# Design review: a minibinder for a bacterial aconitase-family protein

The target was a bacterial aconitase/3-isopropylmalate dehydratase large subunit alpha/beta/alpha domain-containing protein.

Target sequence: MTSKASSATPLNLAQKLISDHLISGEMLPDSEIALRIDQALLQDVLGTLVMLELEAMGIDRVHTQPSVQYIDHGLVQADHLNAETYLFLKSACERFGVWYSGPGNGISHPVHMENFGVPGQSLVGCDSHTTSAGALGMLAIGAGGIEVAMAMAGEPLYITMPRIWGVRLEGRLPDWVSAKDVVLELLRRHGVSGGKNSILEFYGPGLDELSAMDRLVIANMGTEMGATTSVFPSDASTRRFMAARGAKAIGSR

Starting binder sequence: WNIDELVIRAMKVILENMDDLDPELFDDNGIRVVQEFPLDDGSKLRVSNHRRPDGTHQWDVKVVN

Predicted complex (target, then binder):
């Protein structure tokens, strides 16, 4: 008889997400595993390298659906060199079948959740805030440019299997101040910490107090403090977010 | 304090203490209270680790008096 979780205990949410995407390797901490990637997210300055890597690989079209290149309008319009970069990116998106979210379309991570977020899917992105999609129950991982390019070309993402820690939020948690303002201040004060190779899985009745946007903030800060990613269940808060998103997209598919 | 800040502080405590699993840190019931944060109403937010008899661990974040 084994005492391993896979043989005696039902899979937790994080294990289920990983298992559903597992191409090779064993779900043992510190083992190498290969993951199937469903979606890809590129953000302006890092997207340039990824597009060049796709060209070097010789692919015709990306395999991840969707693959989206985002432009942060407020930052990219301030520099002449940035303008040339974004002409290149727009052209490369057309060539490779990548969605282009142009200047003025909003901040990439909330926009991605609003337009393309799907509980249960995997997402790789070229910055550390990619993990925000864990708020919707996605397996969302930040990676370097070559790893993102390879995923977009249909190749697996290779990672070291993280440890999974359950975090039970008990009872009602107090709500006194807007989360948005506090998070911006905390981001300014925190430095980059070393990786813990761990996933935090949040559960328990305290989740009832957390909107999808609250969960986005928490997931992002988890990564800033060294977590590989965070995962929240698809629950009533998720359904409210998805319903509001569907109402905005009436007549669209 | 808002709810996101409380959860983020709890998450920081968890990430900073997750590797320190020495059995001597846990009481006879398998509980280790790692940090408590006072709240405005006189209650506290408690971050604790529970080591179950089978050797597995769970982190708990809850309001206590």

All structures and binding changes described here were predicted by computation, and none was observed experimentally.

## The N-terminus, first helix and pairing strand

The first mutant, N2T, was predicted to be tolerated, and the starting design remained the template, the best design so far. Binder N2 had only grazed target W176 through A179, and threonine made no lasting contact. Binder W1 picked up target V177, and binder L21 and H57 met target W165, without evident benefit.

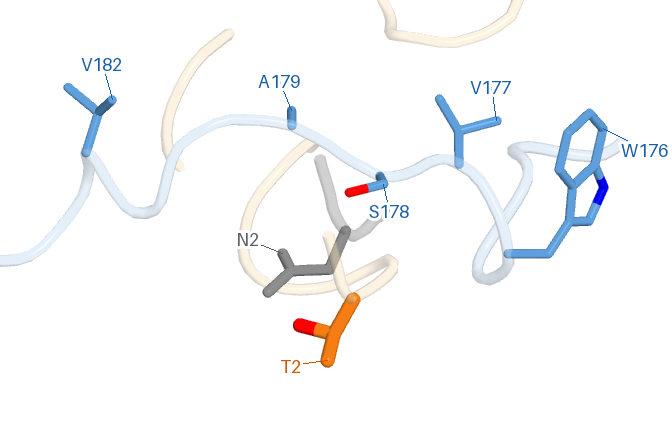
N2T beside target W176, V177, S178, A179 and V182, with the old side chain in gray, the new one in orange and target residues in blue. In every panel, a dashed line is a polar contact in that particular model; the text goes by what most predictions agree on, which may be fewer bonds.

V61M reduced predicted binding. In the binder's third strand, V61 had formed backbone hydrogen bonds with target R168 and E170 and rested against L169. The mutant could not be placed reliably. Valine's short, branched side chain favors strands, so the longer, more flexible methionine may have supported this pairing less well.

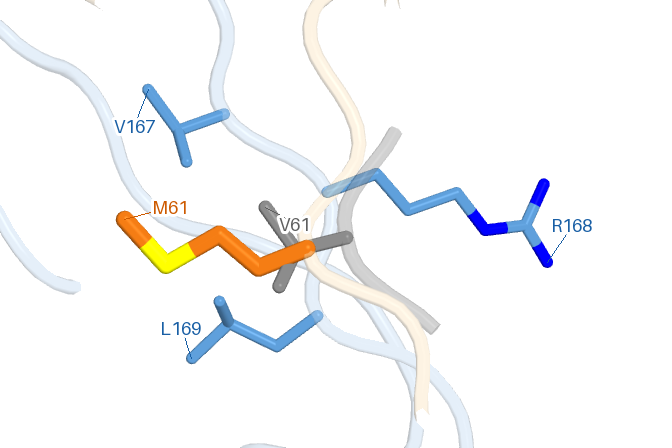
V61M with target V167, R168 and L169.

K12D was predicted to impair binding. K12, in the binder's first helix, had lain against target M225, and no dependable bound arrangement emerged with aspartate. Lysine offers a hydrocarbon stem beneath its charge, whereas aspartate probably brought a carboxylate too near this nonpolar surface.

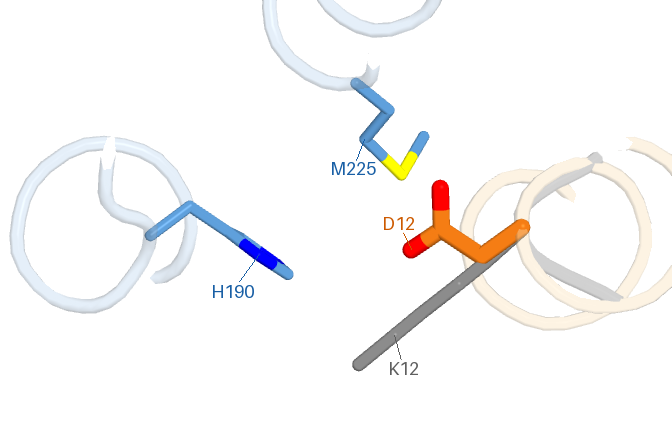
K12D laid onto the template's pose, near target H190 and M225.

With W1M, predicted affinity increased greatly, and this mutant became the template. The binder's terminal tryptophan had leaned on target W176, while methionine found no steady partner. Contacts appeared elsewhere, between binder D4, V7 and M18 and target I218, F202 and K196, respectively. Removing the bulky ring may have let the helix settle better.

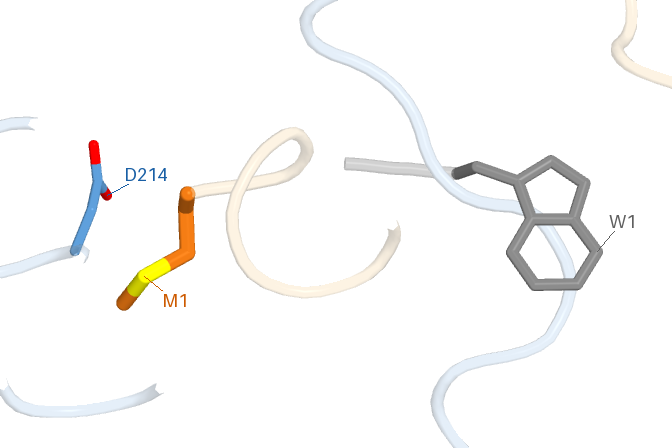
W1M near target D214, with the old binder laid onto the new pose.

D60V was predicted to be severely damaging. D60, in the binder's third strand, had touched target E170 despite their shared negative charge. Valine would remove that repulsion, yet the mutant had no convincing pose. The contacts did not explain the size of the loss.

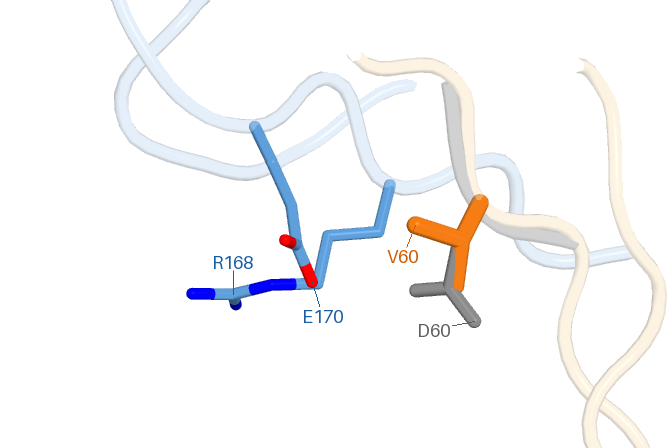
D60V with target R168 and E170.

## The helix face and flanking strands

The M11F mutant ranked far lower than the template. From the binder's first helix, M11 had nestled among target L200, F202, I218, M221, G222 and M225. With phenylalanine, the binder's position became uncertain. Both residues are hydrophobic, which suggested that the pocket accommodated a pliable chain better than a broad, rigid ring.

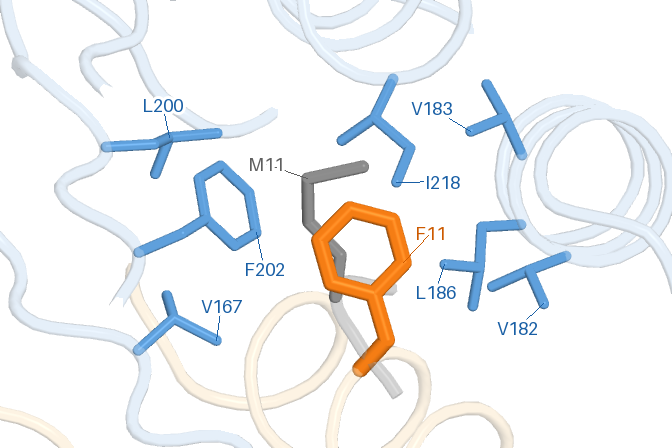
M11F among target V167, V182, V183, L186, L200, F202 and I218.

Combining I8L with L39K sharply reduced predicted binding. Binder I8, on the helix, had contacted target I218 and M221, and binder L39, on the first strand, had contacted target W176. No reliable complex was obtained. Altered branching at position 8 or a charge at position 39 could have spoiled nonpolar packing, but their effects could not be separated.

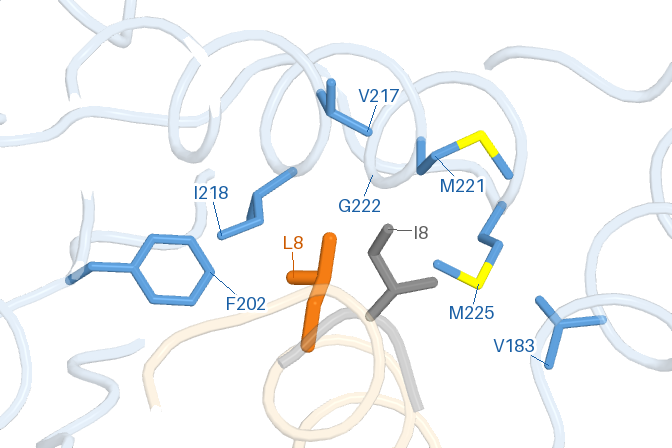
I8L laid onto the template's pose, with target residues including I218, M221 and M225.

Predicted affinity decreased with L6M. This binder helix residue exchanged its contact with target P174 for L173 and W176, and binder D4 lost target I218. Leucine's compact shape apparently suited the proline surface better, and methionine's new contacts did not compensate.

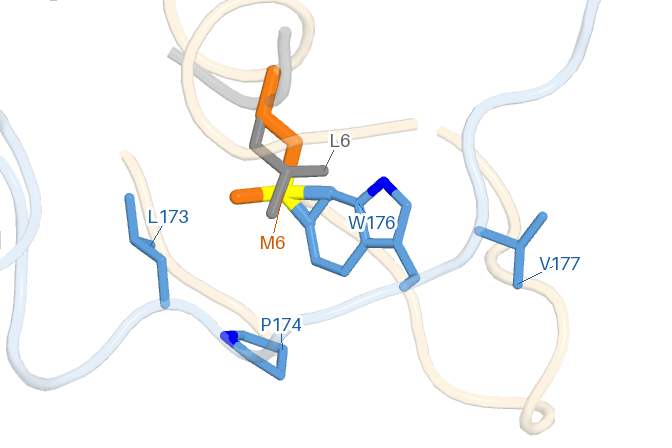
L6M beside target L173, P174, W176 and V177.

K62A was predicted to impair binding severely. K62, in the binder's third strand, had lain along target E170 and formed a salt bridge with it. The alanine mutant yielded no trustworthy pose. A methyl group supplies neither the reach nor the charge of lysine, which may also have offset the repulsion between binder D60 and target E170.

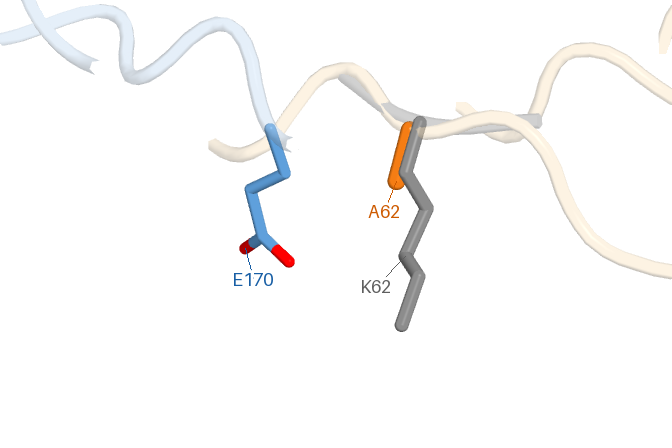
K62A laid onto the template's pose, beside target E170.

## Around the target's 175–188 loop and helix

R9L was predicted to be advantageous and joined W1M in the template. Arginine had made no steady contact from the binder helix, whereas leucine met target V182 and E185, plausibly extending the packed surface. Binder E16 also gained a salt bridge to target R188. Two like-charge approaches came with these gains: binder K12 to target R188, and binder E16 to target E185.

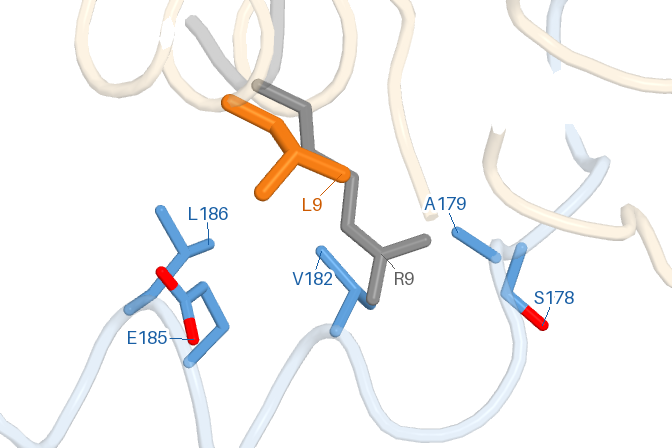
R9L with target S178, A179, V182, E185 and L186.

The mutant carrying E16H and D40Y ranked far lower. At binder position 16, histidine escaped the repulsion from target E185 but gave up the salt bridge to R188. In a binder loop, D40 had hydrogen-bonded to target S178 through both backbone and side chain, while tyrosine merely rested against it. Binder M1 also lost a backbone hydrogen bond to target W176, and binder D19 its salt bridge to target R163. These polar losses probably mattered, though neither replacement could be blamed alone.

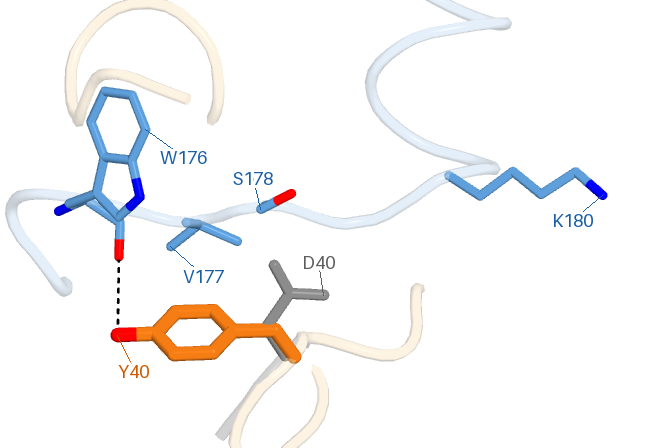
D40Y beside target W176, V177, S178 and K180.

I8H caused a large decrease in predicted affinity. Histidine kept target M221 but traded I218 for M225. Along the binder helix, D4, V7 and L9 lost contact with target I218, L210 and E185, respectively, although binder K12 gained target L186. A polar ring in this hydrophobic patch seemed to disturb the seating of the helix.

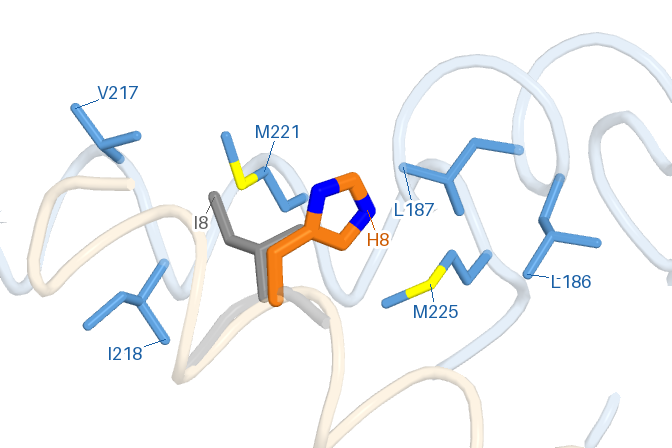
I8H among target L186, L187, V217, I218, M221 and M225.

Together, L9M and F37L were predicted to be highly damaging. Binder L9 had sat against target V182 and E185, while F37, in the binder's first strand, had only brushed target A179. The mutant's placement was unresolved. Losing leucine's fit was a possible cause, but the phenylalanine might also have supported the binder's own fold.

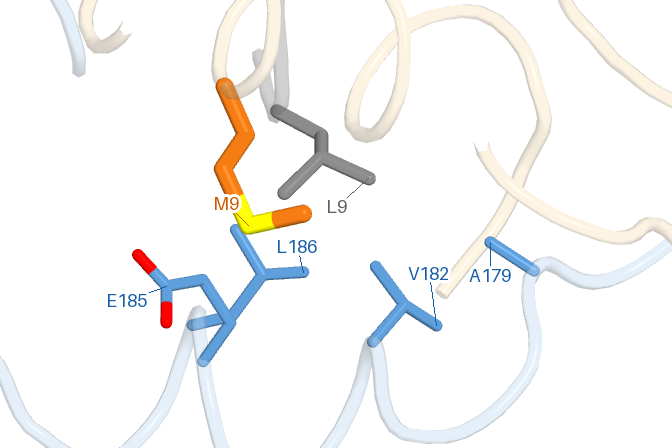
L9M laid onto the template's pose, with target A179, V182, E185 and L186.

N2T paired with Q35E improved predicted binding, and both entered the template. Binder N2 had skimmed target D175, and threonine only skimmed D175 and W176. Position 35, in the binder's first strand, had no steady target contact before or after. Binder M1 gained packing against target A179 and V183 while losing its backbone bond to W176, and binder I3 gained a backbone hydrogen bond to target D175. The benefit therefore looked indirect. N2T alone had been neutral, but on an earlier template, so Q35E could not be given sole credit.

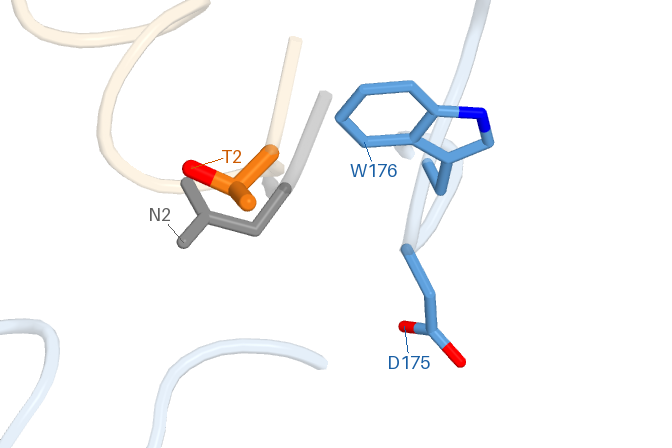
N2T beside target D175 and W176.

Predicted binding was greatly reduced by D40V with K62Y. Valine in the binder loop still touched target S178, but lacked aspartate's hydrogen bonds to S178 and the K180 backbone, and its contact with A179. Tyrosine in the binder strand stayed against target E170 without a salt bridge. Hydrogen bonds near the binder's N-terminus rearranged, and binder E5 and I8 lost target L186. Packing alone appeared a poor substitute for the polar interactions, although each replacement's share was unknown.

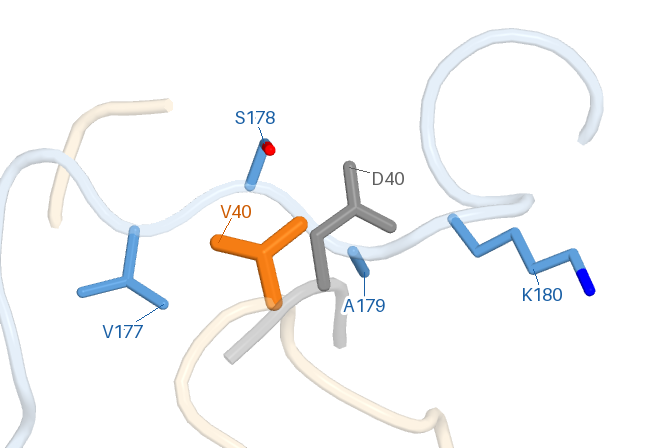
D40V with target V177, S178, A179 and K180.

## The interface as a whole

The best design carried W1M, N2T, R9L and Q35E. It ranked far higher than the start, and its interface was predicted with confidence.

Final binder sequence: MTIDELVILAMKVILENMDDLDPELFDDNGIRVVEEFPLDDGSKLRVSNHRRPDGTHQWDVKVVN

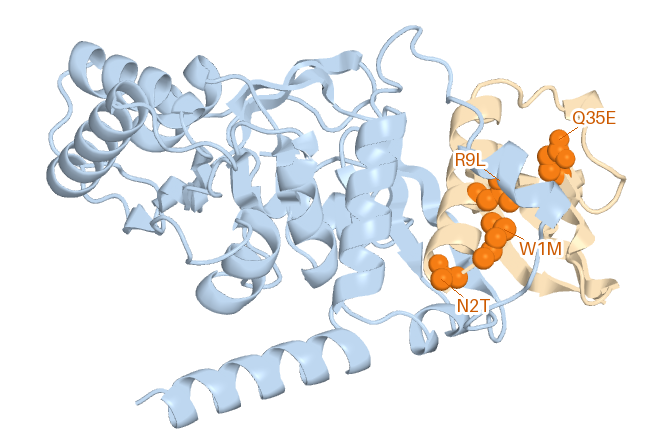
The final complex, with the target in pale blue, the binder in pale orange and the side chains changed by W1M, N2T, R9L and Q35E as orange spheres.

The predictions favored a binder helix with a closely fitted aliphatic face: leucine at 6 against target P174, isoleucine at 8 against I218 and M221, leucine at 9 against E185 and L186, and methionine at 11 in the pocket around L200 and F202. At binder position 12 they preferred lysine to aspartate. At position 1 they preferred methionine to tryptophan, and in the final model it lay against target A179, V182, V183 and L186. Binder T2 and E35 were favored as a pair, despite little direct contact.

Beside the helix, the favored designs paired the backbone of binder W59 and V61 with target G166, R168 and E170, keeping valine at 61, aspartate at 60 and lysine at 62 for the salt bridge to target E170. They also retained binder D40 for hydrogen bonds to target S178 and K180, binder E16 opposite target R188, and nonpolar binder F37 and L39, although these four were changed only in double mutants.

The predictions argued against rings at binder positions 1, 8 and 11, methionine at 6 or 61, and removing the charged side chains at 60 or 62, even where a like charge nearby made one look dispensable.